Mutating a Nanobody Against an Asp23/Gls24 Family Protein

The target is an Asp23/Gls24 family envelope stress response protein from Dictyoglomus.

Target sequence: MKEELSYGSVNISKEVIAIIAGIAAQEIEGVAQVGESIASFVKLVSGIPIGRGLKVELIDKDVYIKIPVYVKQNVFFPDVARDIQTHVKEVVESMTGLNVREVNVIIKGVILGKKREEEKVK

Starting nanobody, numbered sequentially along the chain: EVQLVESGGGLVQPGGSLTLSCAASGFTFSRGHMAWYRQAPGKKRELVAGIMNSGRTGYADSVKGRFTISRDNAKNSVYLQMNSLRAEDTAVYYCAAIIWSSARGSLEEYWGQGTLVTVSS

The predicted pose of the binder on its target:
Amino acid sequence: MKEELSYGSVNISKEVIAIIAGIAAQEIEGVAQVGESIASFVKLVSGIPIGRGLKVELIDKDVYIKIPVYVKQNVFFPDVARDIQTHVKEVVESMTGLNVREVNVIIKGVILGKKREEEKVK
Amino acid sequence: EVQLVESGGGLVQPGGSLTLSCAASGFTFSRGHMAWYRQAPGKKRELVAGIMNSGRTGYADSVKGRFTISRDNAKNSVYLQMNSLRAEDTAVYYCAAIIWSSARGSLEEYWGQGTLVTVSS
């Protein structure tokens, strides 16, 4: 979407929207991972929280977002999904001024917790 | 059409060094995130090192301090400098590109054919 001003224009790319959405989704309690395999790369280099499968469509000012996630064990899936939808919509709209029409959450699976004793050794 | 071509693999003695290269084409290289993966016989493919379009890098614990990933955007190439090689480093090494597609609105992942590295006396 473009806005023309007397001293230039502002363009918001789908990639920026995807990054915002990925960060927001990762912030939700109960979310273990956003997207597929690329999430391992993101953890390794610590930067972009968007994994494969996250998709953004932008039509005029309307935004449509698909967010595949893996959730932690012992969570209620509908609550986690709703929290993701609400938070992603709020953050994207707040930062971009766009209208988020859909946030489609796909729960791909569950990631079991890892033992913390190994990490505490060193 | 995205193409990734690895080179530089070969036979090397333990403690030796090799430099792998990956020539990329078919996309705006400076915007792509690049990575090296490896797969040893009978094992799962694993991430070795990554370099973001920003230049930020990361390494698997097993290679930290021994391997260095770098990129040259002018040559559309990514490199993996492998030092202090061990028998456990024997694998087929794959170059991967992770590219944001504006048309599809998503990250897309592409792979090269691989280059064999054998560490043996």

All structures and binding outcomes here are computed predictions rather than measurements.

The I98W mutant is predicted to bind the target about as well as the starting nanobody, which remains the baseline. In the binder's CDR3 loop, Ile98 rests against target Ile38, and tryptophan reaches target Phe41 as well. Binder Arg56 meanwhile loses a hydrogen bond to the backbone of target Val45, which may offset the extra packing.

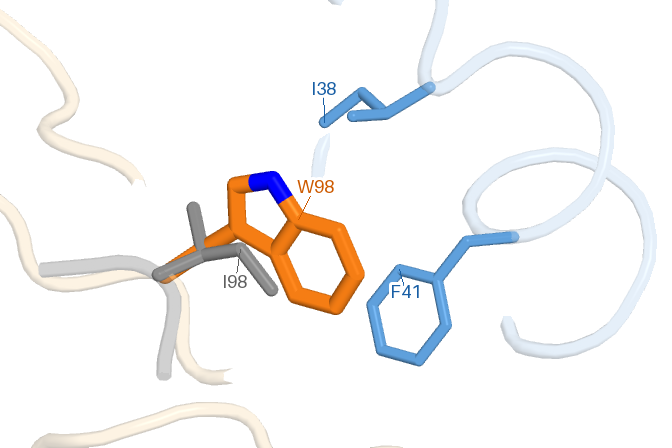
I98W beside target Ile38 and Phe41, with the old side chain in gray, the new one in orange and target residues in blue. Throughout, dashed lines are the polar contacts of just the one model drawn; the text follows the consensus of the predictions, so the two can differ.

The G50M mutant's modelled engagement with the target remains steady. Gly50, in CDR2, only grazes target Phe41, Leu44 and Val45, whereas methionine settles against Phe41 and Val45. There seems to be room for a hydrophobic side chain but little reward, so glycine stays.

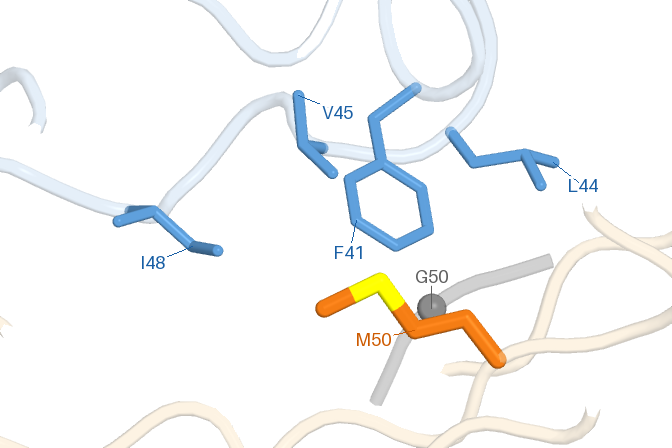
G50M with target Phe41, Leu44, Val45 and Ile48.

The M52T mutant's predicted grip is no tighter or looser than before. Met52 of CDR2 lies against target Phe41, Val45 and Ile48. The shorter threonine keeps the last two, apparently enough even though binder Arg56 again loses its bond to Val45. The baseline keeps methionine.

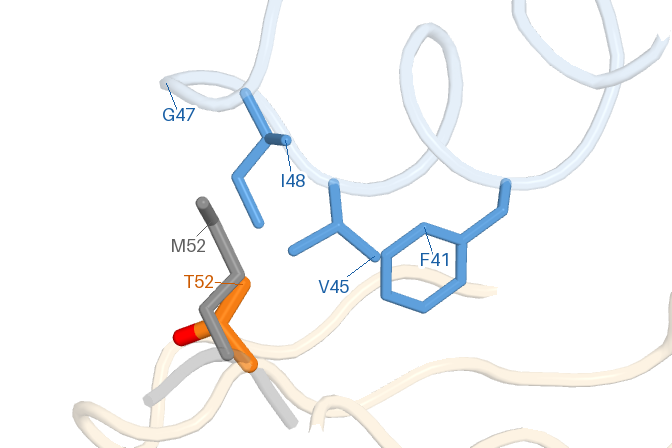
M52T with target Phe41, Val45 and Ile48.

Following I98V, computed affinity is maintained, and the mutation is not adopted. Valine preserves the contact with target Ile38 and adds Phe41, while binder His33 picks up target Ile48. Since valine, isoleucine and tryptophan fare alike, position 98 appears tolerant of hydrophobic side chains of very different sizes.

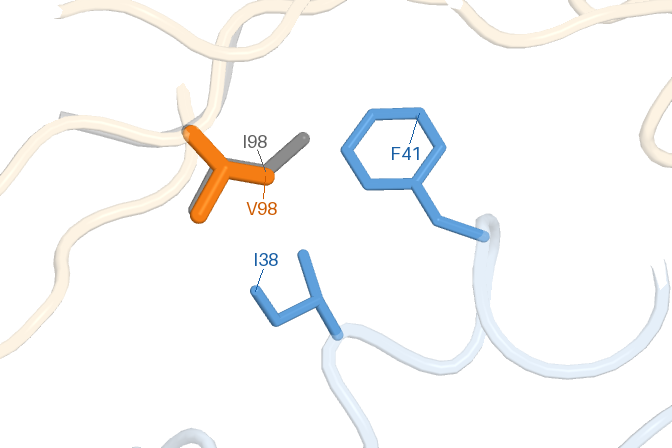
I98V with target Ile38 and Phe41.

For the Y59N mutant, the predicted strength of binding persists. Both tyrosine and asparagine at this CDR2 position merely brush target Leu44, suggesting that the ring contributes little to the interface. The baseline is unchanged.

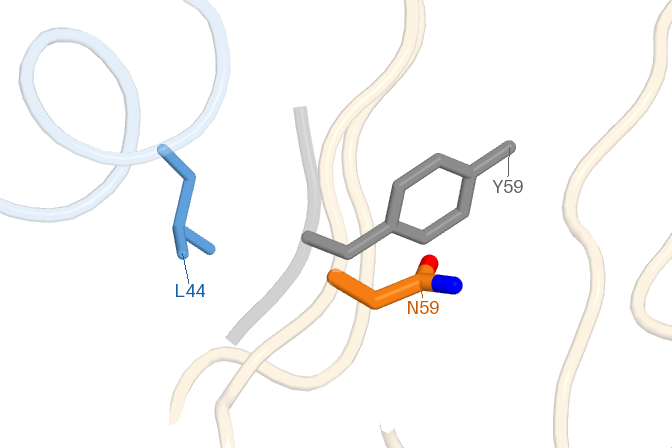
Y59N with target Leu44.

The binder with R56M is expected to bind less avidly than the baseline. Arg56, in CDR2, hydrogen-bonds to the backbone of target Val45 and Ser46 and to the Ser46 side chain. The mutant has no reliably modelled position on the target, but methionine's lack of side-chain hydrogen-bond donors is a plausible cause of the decline. Arginine stays.

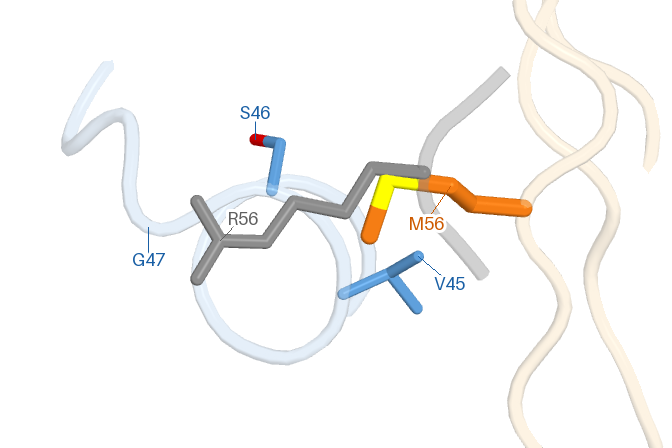
R56M with target Val45, Ser46 and Gly47.

The L107W mutant is predicted to bind the target better. Leu107, in CDR3, leans only on target Ile50, while tryptophan spreads across Ala18, Ile19, Ile50, Gly51 and Leu54. Its broad ring probably buries more of this nonpolar surface between a helix and a loop, outweighing a lost salt bridge from binder Arg31 to target Glu15. L107W joins the baseline.

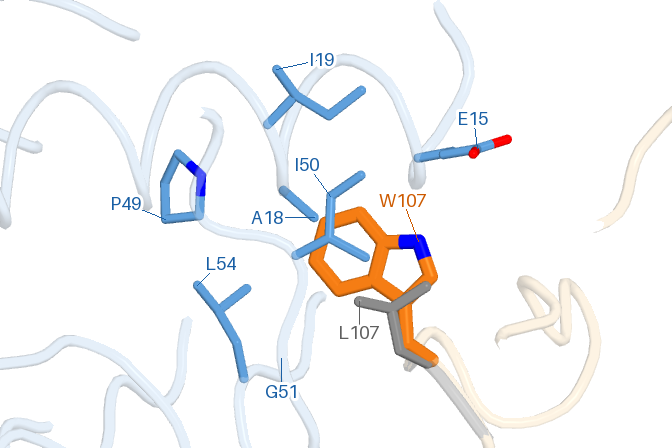
L107W with target Ala18, Ile19, Ile50, Gly51 and Leu54.

The E109Q mutant's modelled engagement with the target fades. In the new baseline, Glu109 of CDR3 hydrogen-bonds to target Ser37 and sits against Ile38. Glutamine loses the bond and only skims Ile38. The two side chains are nearly the same size, so the negative charge probably matters, especially with target Arg52 nearby. Glutamate is retained.

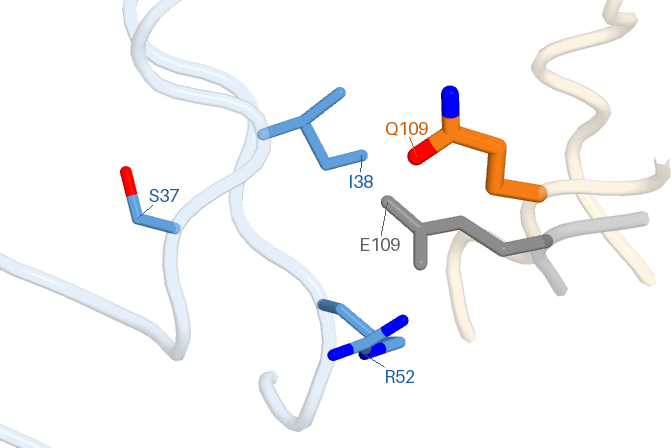
E109Q with target Ser37, Ile38 and Arg52.

The R104W mutant's predicted grip matches that of the baseline, which keeps arginine. Either residue at this CDR3 position makes only glancing contact with target Lys55, and a new contact between binder Ile98 and target Ala39 brings no evident benefit. A large ring presumably gains little without a surface to cover.

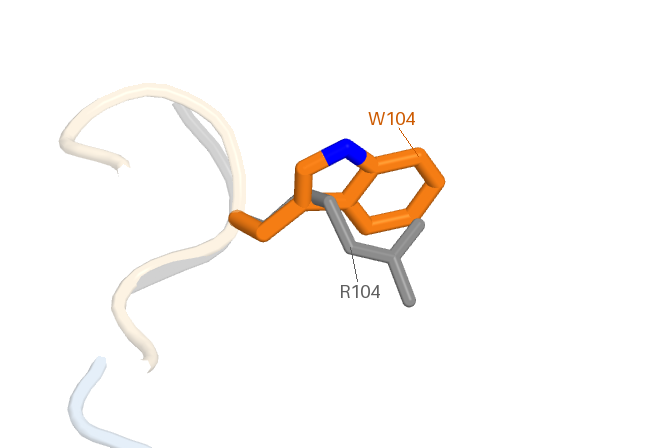
R104W, with no target residue close enough to be drawn.

Following E109R, computed affinity decreases sharply, and the mutation is discarded. Glutamate's contacts with target Ser37 and Ile38 have no dependable counterpart, because the mutant's placement is uncertain. Arginine may be repelled by target Arg52, which would fit charge reversal costing more than the neutral glutamine does.

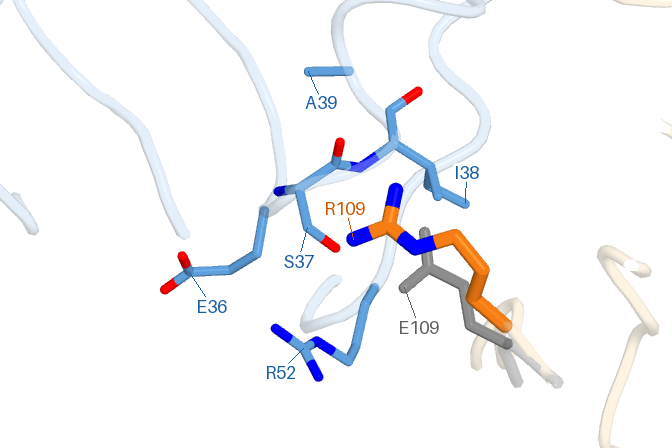
E109R laid onto the baseline's pose, with target Ser37, Ile38 and Arg52.

For the W107Y mutant, the predicted strength of binding holds. Tyrosine keeps target Ile50 but gives up Ala18, Ile19, Gly51 and Leu54, instead lying against Glu15 and hydrogen-bonding to it. The polar contact may compensate for the smaller nonpolar footprint. Tryptophan remains in the baseline.

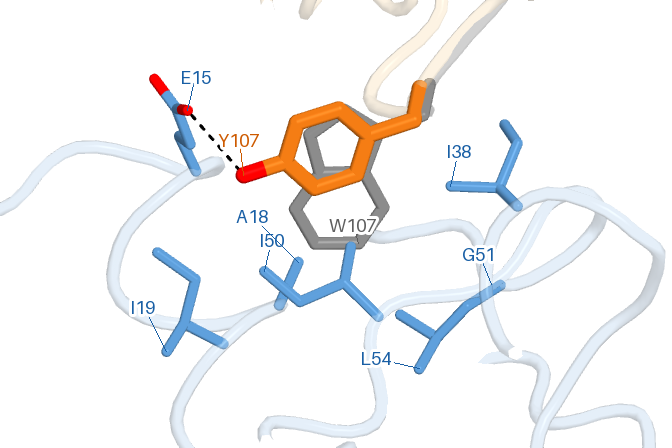
W107Y with target Glu15, Ala18, Ile19, Ile50 and Leu54.

The binder with G105Q is expected to bind far less avidly than the baseline. Gly105, in CDR3, forms a backbone-to-backbone hydrogen bond with Val56 in a target strand, and no trustworthy bound arrangement emerges with glutamine. A side chain may obstruct this close approach or disfavor a loop shape that glycine permits. Glycine is kept.

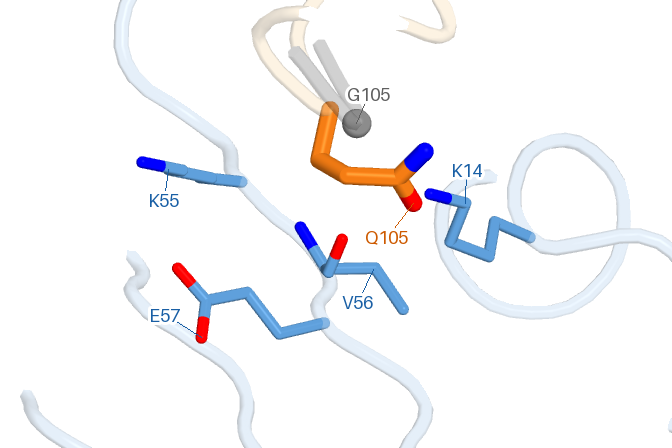
G105Q laid onto the baseline's pose, with target Lys14, Lys55, Val56 and Glu57.

The G58E mutant is predicted to bind the target worse and is set aside. Gly58, in CDR2, lies just within reach of target Leu44 and Val45, whereas glutamate only grazes Lys43. A carboxylate is probably unwelcome beside those hydrophobic residues, and a new contact from binder Tyr37 to target Ile38 does not rescue it.

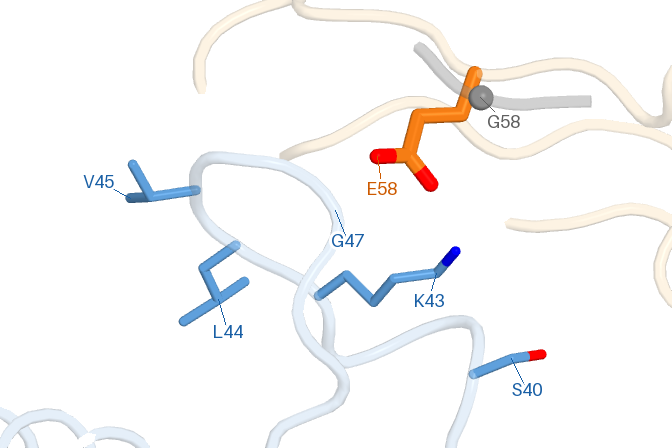
G58E with target Lys43, Leu44 and Val45.

The W100L mutant's modelled engagement falls away steeply, so the baseline stands. Trp100, in CDR3, covers Lys14, Glu15 and Ala18 on a target helix. The leucine mutant cannot be placed with confidence, but its smaller, branched side chain may be a poor substitute for a flat ring on this surface.

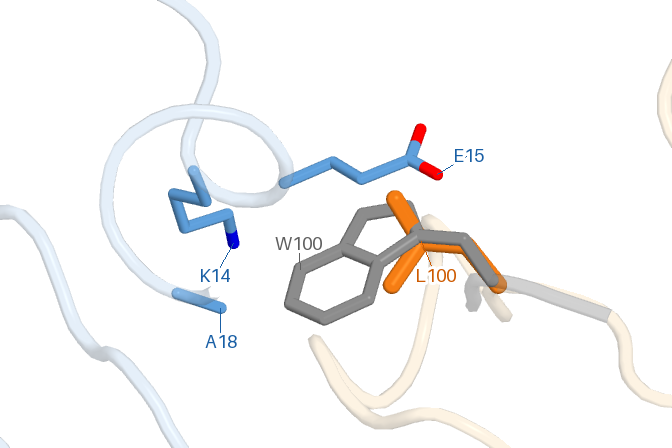
W100L laid onto the baseline's pose, with target Lys14, Glu15 and Ala18.

The G58F mutant's predicted grip is far tighter than before. Where glycine scarcely reaches the target, phenylalanine nestles against Phe41, Leu44 and Val45. Binder Arg31 also regains its salt bridge with target Glu15, and binder Ile98 meets target Ala39. The contrast with glutamate suggests that this space rewards hydrophobic bulk specifically. G58F joins L107W in the baseline.

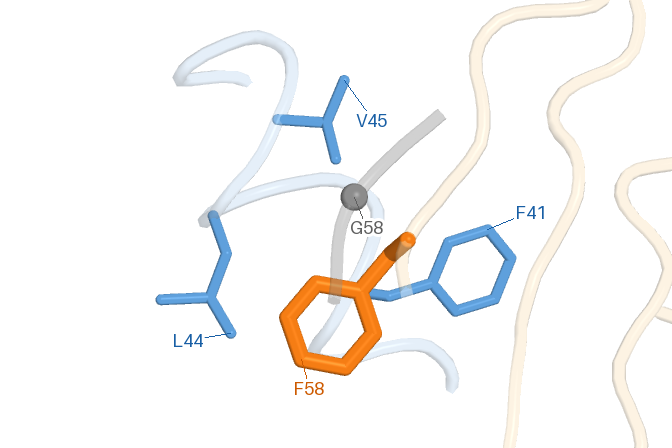
G58F with target Phe41, Leu44 and Val45.

Following W100F, computed affinity increases, and the mutation is carried forward. Phenylalanine covers target Lys14, Glu15 and Ala18 just as tryptophan does, so the contacts do not explain the gain. Taken with the leucine result, it suggests that an aromatic ring matters here, perhaps to lie along the alanine and the hydrocarbon stems of the charged side chains.

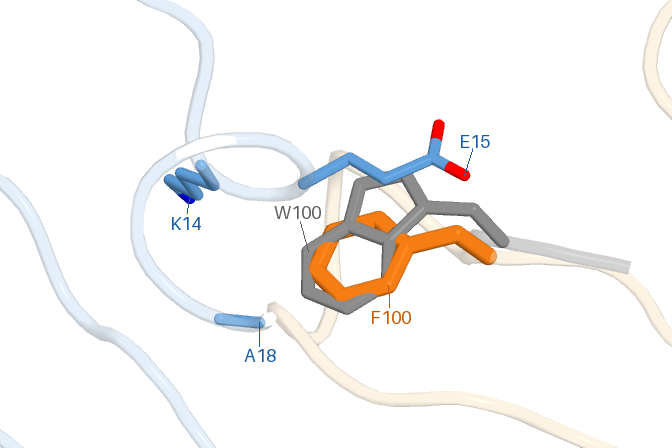
W100F with target Lys14, Glu15 and Ala18.

The best design overall is G58F/W100F/L107W. Its interface is confidently modelled, and it is predicted to bind far better than the starting nanobody.

Final sequence: EVQLVESGGGLVQPGGSLTLSCAASGFTFSRGHMAWYRQAPGKKRELVAGIMNSGRTFYADSVKGRFTISRDNAKNSVYLQMNSLRAEDTAVYYCAAIIFSSARGSWEEYWGQGTLVTVSS

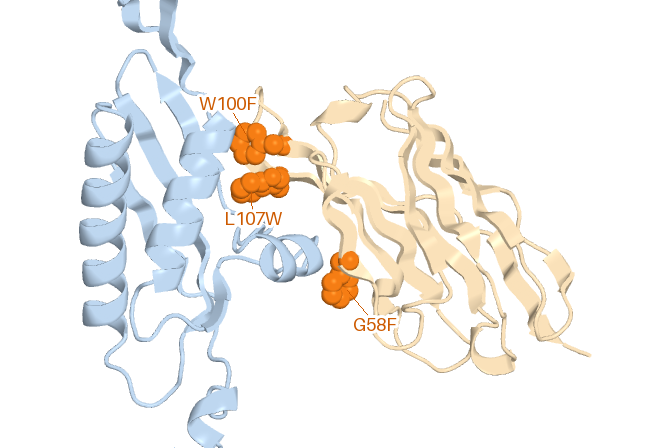
The final complex, with the target in pale blue, the binder in pale orange and the G58F/W100F/L107W side chains as orange spheres.

Against this target, the predictions favor aromatic side chains at three binder positions. Phe58 covers the hydrophobic patch of target Phe41, Leu44 and Val45. Phe100 lies on the helix bearing Lys14, Glu15 and Ala18, where it does better than tryptophan. At position 107, beside target Ile50, tryptophan and tyrosine serve about equally.

They also favor keeping the binder's polar anchors: Arg56 for hydrogen bonding to the target backbone at Val45, Gly105 for backbone pairing with target Val56, and the acidic Glu109, which forms a salt bridge with target Arg52 in the final model. The mutations to avoid are those that disturb these anchors, put glutamate at position 58 or replace the ring at position 100 with leucine. Binder positions 50, 52, 59, 98 and 104 accept the substitutions tried without predicted gain, so added bulk appears to pay only where it complements the target's surface.